# Antibody Fv variants against a YlxR domain-containing protein

A helical glutamate, flanked by proline and cysteine, marks the site examined on this YlxR domain-containing protein from Actinomycetes. All structures and outcomes are computed, so experiments might show different effects.

Target sequence: MRTCVGCRQCRPAAELVRLVADTGVNPPVVVIDHRKTMSGRGAWLHPDPECLGLAVQRKAFVRAFRIGGLTVDSDLLMREIESVATQRGRHKPATEEQVAEDMSTP

Starting Fv: VH: QVQLVQSGAEVKKPGSSVKVSCKASGYTFDRSAISWVRQAPGQGLEWIGGITIYYNTVNYNAKFQGRVTITVDKSTTTAYMELSSLRSEDTAVYFCARGRRYFLSGPMAVWGQGTTVTVSS VL: DIQMTQSPSSLSASVGDRVTITCKASQSVVFLLAWYQQKPGKAPKFLIYAASRLYSGVPDRFSGSGSGTDFTLTISSLQPEDFATYFCQQTLQLPSTFGQGTKLEIK

A model of the two together, with the target as the first chain:
Amino acid sequence: MRTCVGCRQCRPAAELVRLVADTGVNPPVVVIDHRKTMSGRGAWLHPDPECLGLAVQRKAFVRAFRIGGLTVDSDLLMREIESVATQRGRHKPATEEQVAEDMSTP
Amino acid sequence: QVQLVQSGAEVKKPGSSVKVSCKASGYTFDRSAISWVRQAPGQGLEWIGGITIYYNTVNYNAKFQGRVTITVDKSTTTAYMELSSLRSEDTAVYFCARGRRYFLSGPMAVWGQGTTVTVSS
Amino acid sequence: DIQMTQSPSSLSASVGDRVTITCKASQSVVFLLAWYQQKPGKAPKFLIYAASRLYSGVPDRFSGSGSGTDFTLTISSLQPEDFATYFCQQTLQLPSTFGQGTKLEIK
């Protein structure tokens, strides 16, 4: 179980992506840790544009990683998050999946 | 199919209360949040409040000054919005709408058909 | 509360026209902005979320752009079924707030 830094909900880690600060570039940048091999503090996020936007507004990555000058490229992260959601299965981001996730036979 | 079906139109006197129902079907009820939004004639949309059903967390727009109560009945998959101390400016169409499971601020993908509430003397 | 201001309040256009509607927030909403279409007597229909992401089933003639405080909905080639009122919504914080609406009428 991990807490999404956007919506602050505690969910199974399989529903979330791990993000880390890449300090190997200047300025440092937030990246998705696809292979879970990157060292340092991690943050967890639903692969959903709404959760990314909440995290950016709350400065959640700066607080989580405690790194000065940290850069967040929202457009790039959004594309990568959508790519992760596609690779993990048929479900779309939570906003899109709300109807599809709730499809049920009466 | 996924749908929200609301109770029928109501005509009320000033000072009274109205309770509008919103029956959800075609999905797992606790996998969403329900918001209530109203629209006065010829006007825009106004968020009244909502409930995250999974967390049973209710939030209200302060504008309604404690006049609104939002509840759910999980056994009938029905949400309710009760507005008290009705005034003529409360005349509007009241919508329920389904949002994200975990919080209320998000977009609302599925809407009920609306319930017209008319407050007149 | 975050106030959302749309412009224009109404406009007339012909089938095939390119139409642009703007929405301004009183403070930054990052990219947390949704767009809805509403026809008379009907509930709003969800079009766009996160400023630019089309909801499933929405025709690609609809597009959204913007971030921060300034947002735009564009219809690239207006169709007869697009005559309606359009609303933006900030989805950042409670209370969730909507623009006043833009009524799109046939010329």

Numbering is sequential along each chain. Binder residues carry VH or VL, and target residues have no prefix. Initially, the glutamate, E50, lies against VH P107 and VL L32 and hydrogen-bonds to VL T91. Each variant is built on and compared with the working design, the best so far.

## Variant 1: VH G106N+V110L

Applied to the starting Fv, VH G106N+V110L is predicted to be roughly neutral for binding. Neither CDR-H3 position has a steady target contact beforehand. Afterwards the asparagine only grazes E50 in a shifted pose, and the leucine finds no lasting partner. Neither edit is kept.

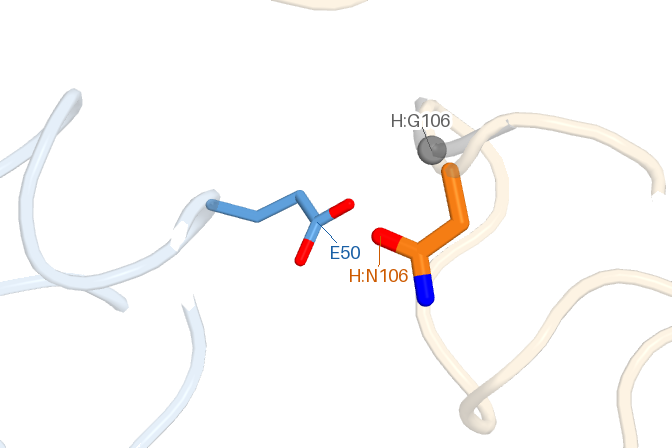
VH G106N near E50, with the old binder overlaid on the new pose, the old side chain gray, the new one orange and the target blue. Each close-up shows one of several predicted models, with close polar atoms joined by dashes; the text follows the consensus of the predictions, so the two can differ.

## Variant 2: VL F31I+L54I

The VL F31I+L54I variant is predicted to perform far worse than the working design and is dropped. VL F31 in CDR-L1 covers P49, L52, G53 and M78, whereas VL L54 merely brushes E96. The variant cannot be placed reliably. Isoleucine may be too small for this largely nonpolar patch, although its effect is not isolated.

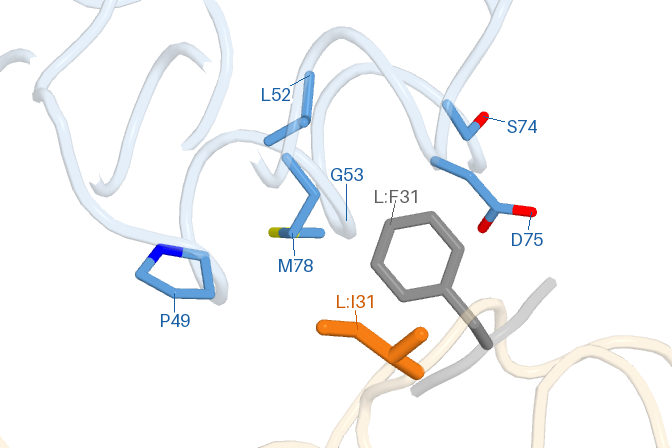
VL F31I beside target P49, L52, G53 and M78.

## Variant 3: VL V30Q+Y49K

Following VL V30Q+Y49K, predicted binding is sharply reduced, and the working design stands. VL V30 rests against V56 and Q57, and framework residue VL Y49 against T95. Flexible polar or charged replacements may pack less well, but no dependable pose is available to show this.

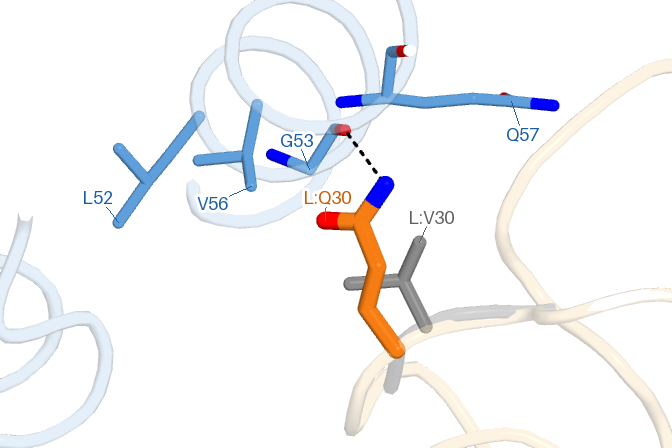
VL V30Q beside target V56 and Q57.

## Variant 4: VL L32W+R53W

The model estimates that VL L32W+R53W greatly diminishes binding, so the pair is discarded. VL L32 fits against E50, G53 and L54, while VL R53 in CDR-L2 touches M78 and forms a salt bridge with E82. The variant's placement is uncertain. Crowding at the helix and loss of the charge pair are both plausible causes.

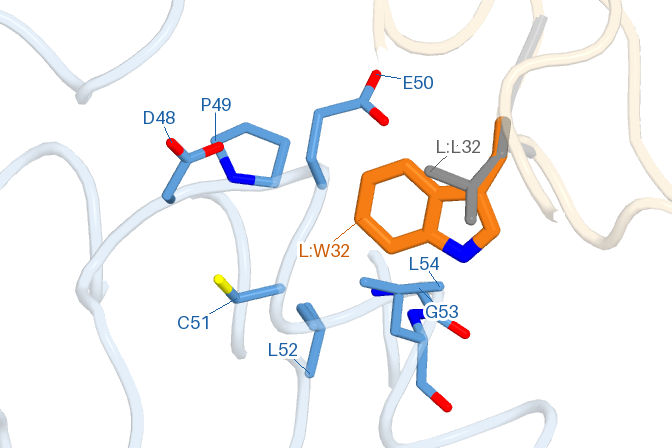
VL L32W overlaid on the earlier pose, near target E50, G53 and L54.

## Variant 5: VH Y102F + VL L32D

VH Y102F + VL L32D is predicted to be highly detrimental to binding and is not retained. VH Y102 in CDR-H3 contacts Q9, R11 and H46 and hydrogen-bonds to R11. No reliable pose emerges, but phenylalanine lacks the hydroxyl, and aspartate would replace nonpolar packing with a negative charge beside E50.

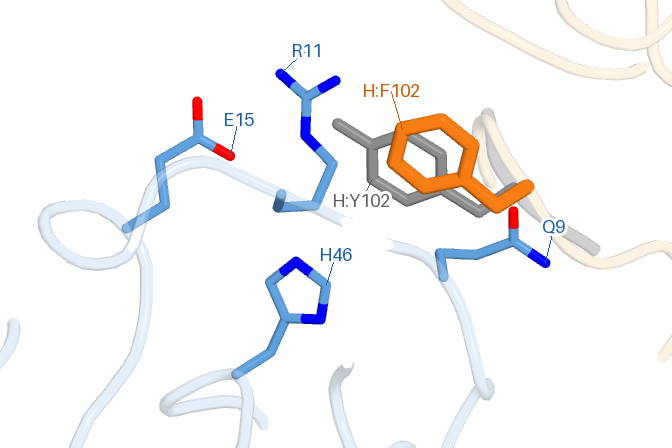
VH Y102F overlaid on the earlier pose, near target Q9, R11 and H46.

## Variant 6: VH R100H + VL T91Y

Against the target, VH R100H + VL T91Y is expected to perform worse than the working design, which stays. VH R100 forms a salt bridge with D48, and VL T91 in CDR-L3 hydrogen-bonds to E50. The new arrangement is unresolved. A mostly neutral histidine and a bulky tyrosine may each suit this acidic patch less well.

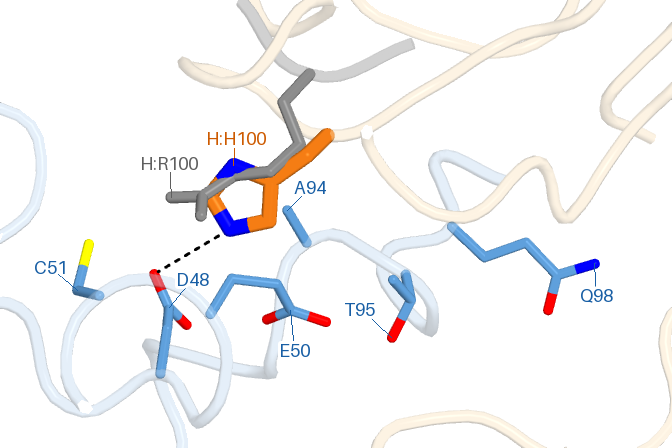
VH R100H near target D48 and E50.

## Variant 7: VH T28H+Y54F

Following VH T28H+Y54F, computed binding is essentially unaltered, and neither edit is carried forward. VH position 28 loses a marginal contact with D102, while either ring at VH position 54 only skims R11. Such slight involvement probably explains the tolerance.

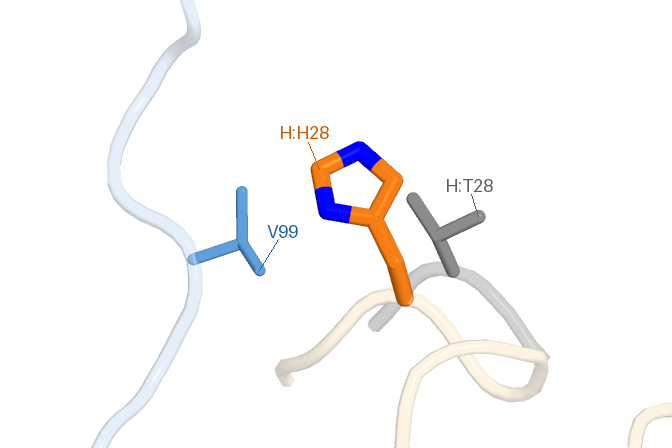
VH T28H with target V99.

## Variant 8: VH R31D+T52N

The model estimates that VH R31D+T52N boosts binding, and this becomes the working design. In CDR-H1, the charge reversal exchanges a salt bridge with E101 for one with R11. In CDR-H2, VH N52 lightly touches Q9, where threonine had no steady contact.

As the pose shifts, VH Y54 settles against R11 and VH F103 against E50, while VH R101 loses its own bridge to E101. Closer engagement of the Q9–R11 strand may outweigh these losses, though neither edit can be credited alone.

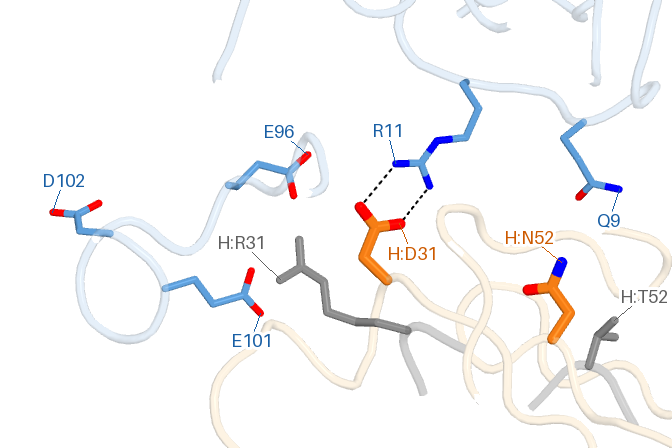
VH R31D+T52N with target Q9, R11 and E101.

## Variant 9: VL F31W+R53H

Applied to this binder, VL F31W+R53H is predicted to benefit binding, and both edits are kept. Tryptophan preserves the contacts with L52, G53 and M78, reaches S74 and hydrogen-bonds to the P49 backbone. Its indole offers both a broad face and an NH donor, which may suit this patch.

Histidine gives up arginine's M78 contact and E82 salt bridge, but hydrogen-bonds to E82 and lies against P49. In the adjusted pose, VL Y49 gains P49 and E50, while VH Y54 loses its packing with R11, and VL V30 with V56.

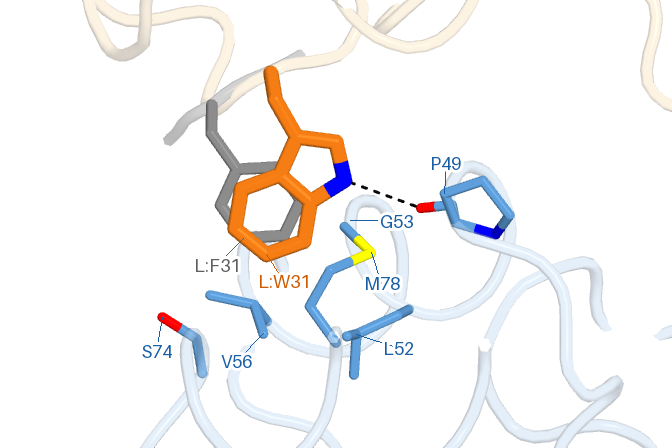
VL F31W among target P49, L52, G53, S74 and M78.

## Variant 10: VH G26R + VL L32G

The VH G26R + VL L32G variant performs far worse than the working design in prediction and is set aside. VH G26 has no steady contact, whereas glycine at VL position 32 removes the side chain that meets E50, G53 and L54. Lost packing is the likelier cause, but the complex cannot be modelled with confidence.

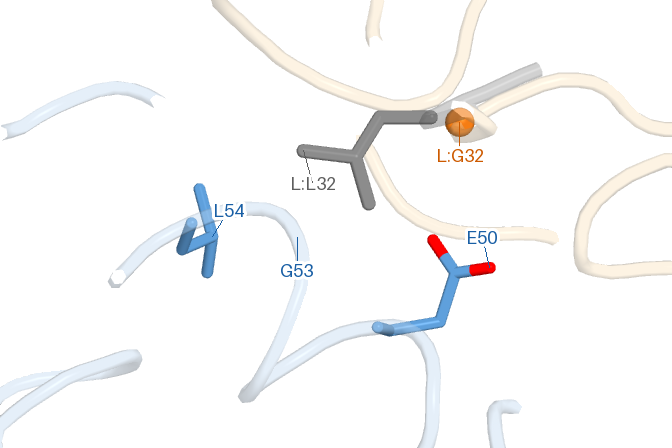
VL L32G beside target E50, G53 and L54.

## Variant 11: VH D31L+Y55L

After VH D31L+Y55L, predicted binding is about the same, leaving the working design unchanged. VH D31 has no steady partner in the current pose, and its replacement meets M103. VH Y55 lies against Q9 and hydrogen-bonds to the C10 backbone, whereas leucine there only grazes Q9. The pose moves and VH Y54 gains a hydrogen bond to R11, so gains may offset losses.

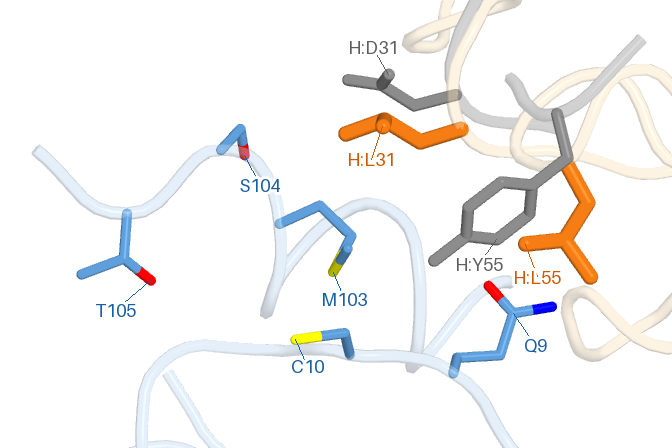
VH D31L+Y55L with target Q9, C10 and M103.

## Variant 12: VH G99Y + VL Y55H

By the model's estimate, VH G99Y + VL Y55H strengthens binding, and both edits enter the working design. VH position 99 in CDR-H3 has no steady target contact before or after. VL position 55 in CDR-L2 moves from E97 to T105, and the shifted pose adds a hydrogen bond from VH Y55 to the R8 backbone. The edited residues' own contacts do not clearly explain the gain.

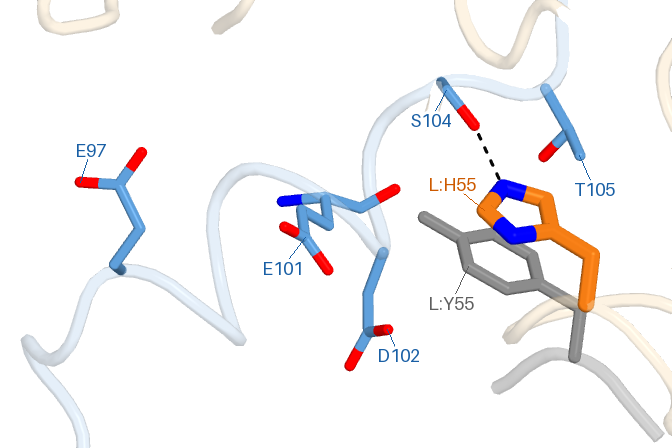
VL Y55H with target E97 and T105.

## Variant 13: VH N52I + VL T91Y

VH N52I + VL T91Y is predicted to be strongly detrimental to binding and is discarded. VH N52 by now hydrogen-bonds to Q9, which an isoleucine side chain cannot do. VL Y91 presses against and hydrogen-bonds to E50, which threonine only brushed, and VH Y99 also bonds to E50.

However, the pose shifts, VH P107 and VL Y49 lose their packing with E50, and VH Y55 loses its bond to R8. The new hydrogen bonds apparently do not repay the disruption.

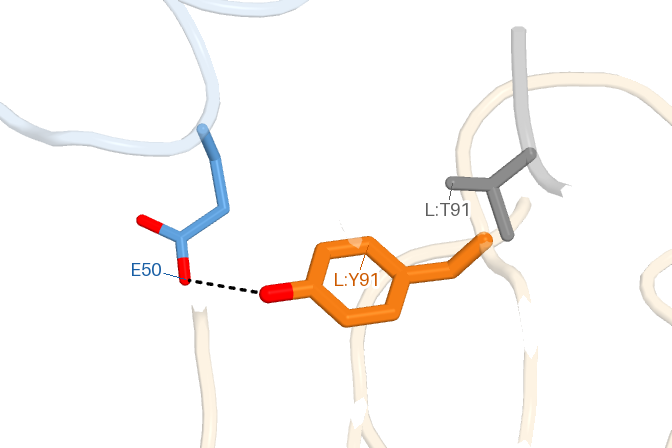
VL T91Y beside target E50.

## Variant 14: VH Y102E + VL H55Y

The VH Y102E + VL H55Y variant is modelled as performing worse than the working design and is not kept. VH Y102 lies across Q9 and R11, but glutamate scarcely reaches Q9 and forms no salt bridge with R11. The restored VL Y55 trades T105 for a hydrogen bond to the Q98 backbone. The pose also shifts, breaking the bond from VH Y55 to R8, so a looser hold on the strand may contribute.

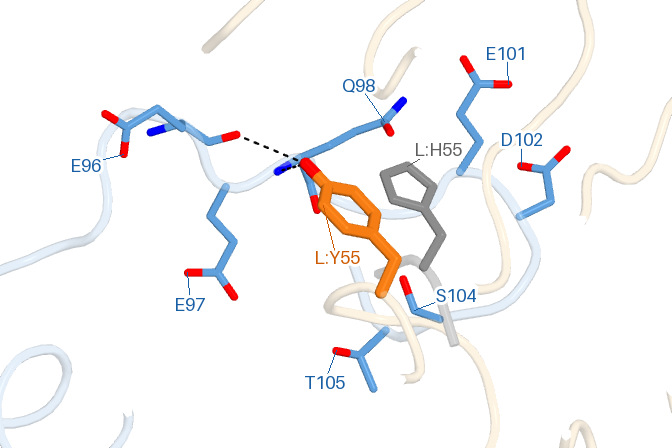
VL H55Y with target Q98 and T105.

## Variant 15: VH R100L + VL W31L

Following VH R100L + VL W31L, expected binding falls steeply, and the working design stands. VH R100 bridges both D48 and E50, while VL W31 spans L52, G53, S74 and M78 and bonds to the P49 backbone. No trustworthy pose is obtained, plausibly because leucine supplies neither the charge nor the broad, hydrogen-bonding ring.

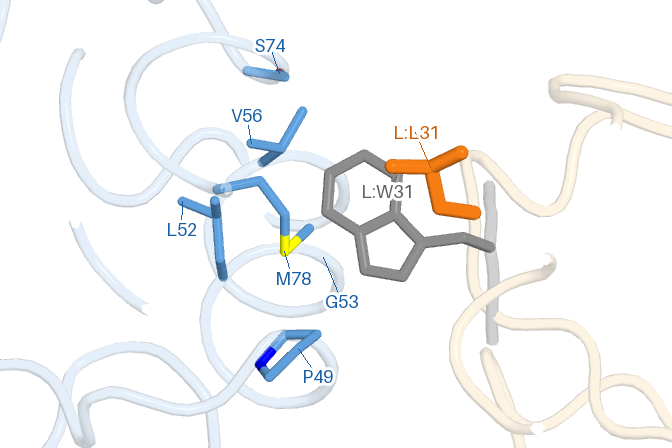
VL W31L among target P49, L52, G53, S74 and M78.

## Final design: VH R31D+T52N+G99Y + VL F31W+R53H+Y55H

Variant 12, which includes the edits of variants 8 and 9, is the best overall. It is predicted to bind far better than the starting Fv, with a confidently modelled interface.

Final Fv: VH: QVQLVQSGAEVKKPGSSVKVSCKASGYTFDDSAISWVRQAPGQGLEWIGGINIYYNTVNYNAKFQGRVTITVDKSTTTAYMELSSLRSEDTAVYFCARYRRYFLSGPMAVWGQGTTVTVSS VL: DIQMTQSPSSLSASVGDRVTITCKASQSVVWLLAWYQQKPGKAPKFLIYAASHLHSGVPDRFSGSGSGTDFTLTISSLQPEDFATYFCQQTLQLPSTFGQGTKLEIK

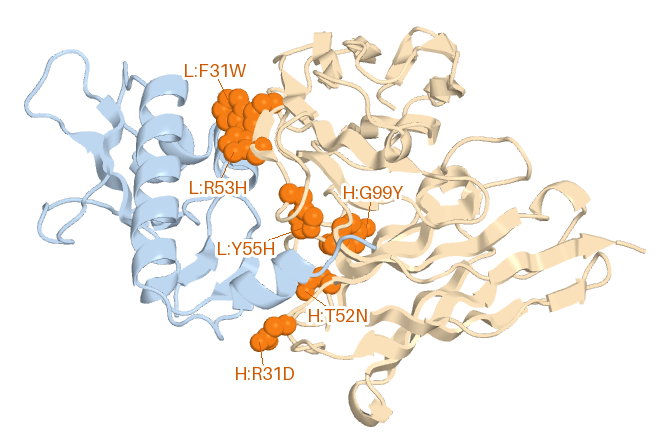
The final complex, with the target pale blue, the binder pale orange and side chains that differ from the start as orange spheres.

## What the target wants from a binder

Because all edits come in pairs, preferences at single positions are inferred. Along the P49–Q57 helix, the predictions favor a large aromatic at VL 31, leucine at VL 32 and a compact nonpolar residue at VL 30. VH F103, VH P107 and VL Y49 pack around E50. A positive charge at VH 100 complements D48 and E50, and a hydrogen-bonding side chain at VL 53 meets E82.

Along the R8–R11 strand, the favored arrangement has tyrosine at VH 102 and hydrogen bonds from VH N52 and VH Y55. VH D31 pairs with R11 in the final model, although replacing it and VH Y55 together with leucine is tolerated in an earlier design.

The predictions disfavor variants with smaller aliphatic residues at VL 31, glycine, aspartate or tryptophan at VL 32, tyrosine at VL 91, or loss of the charge at VH 100. Extra hydrogen bonds to E50 appear to be no substitute for the surrounding packing and the hold on the strand.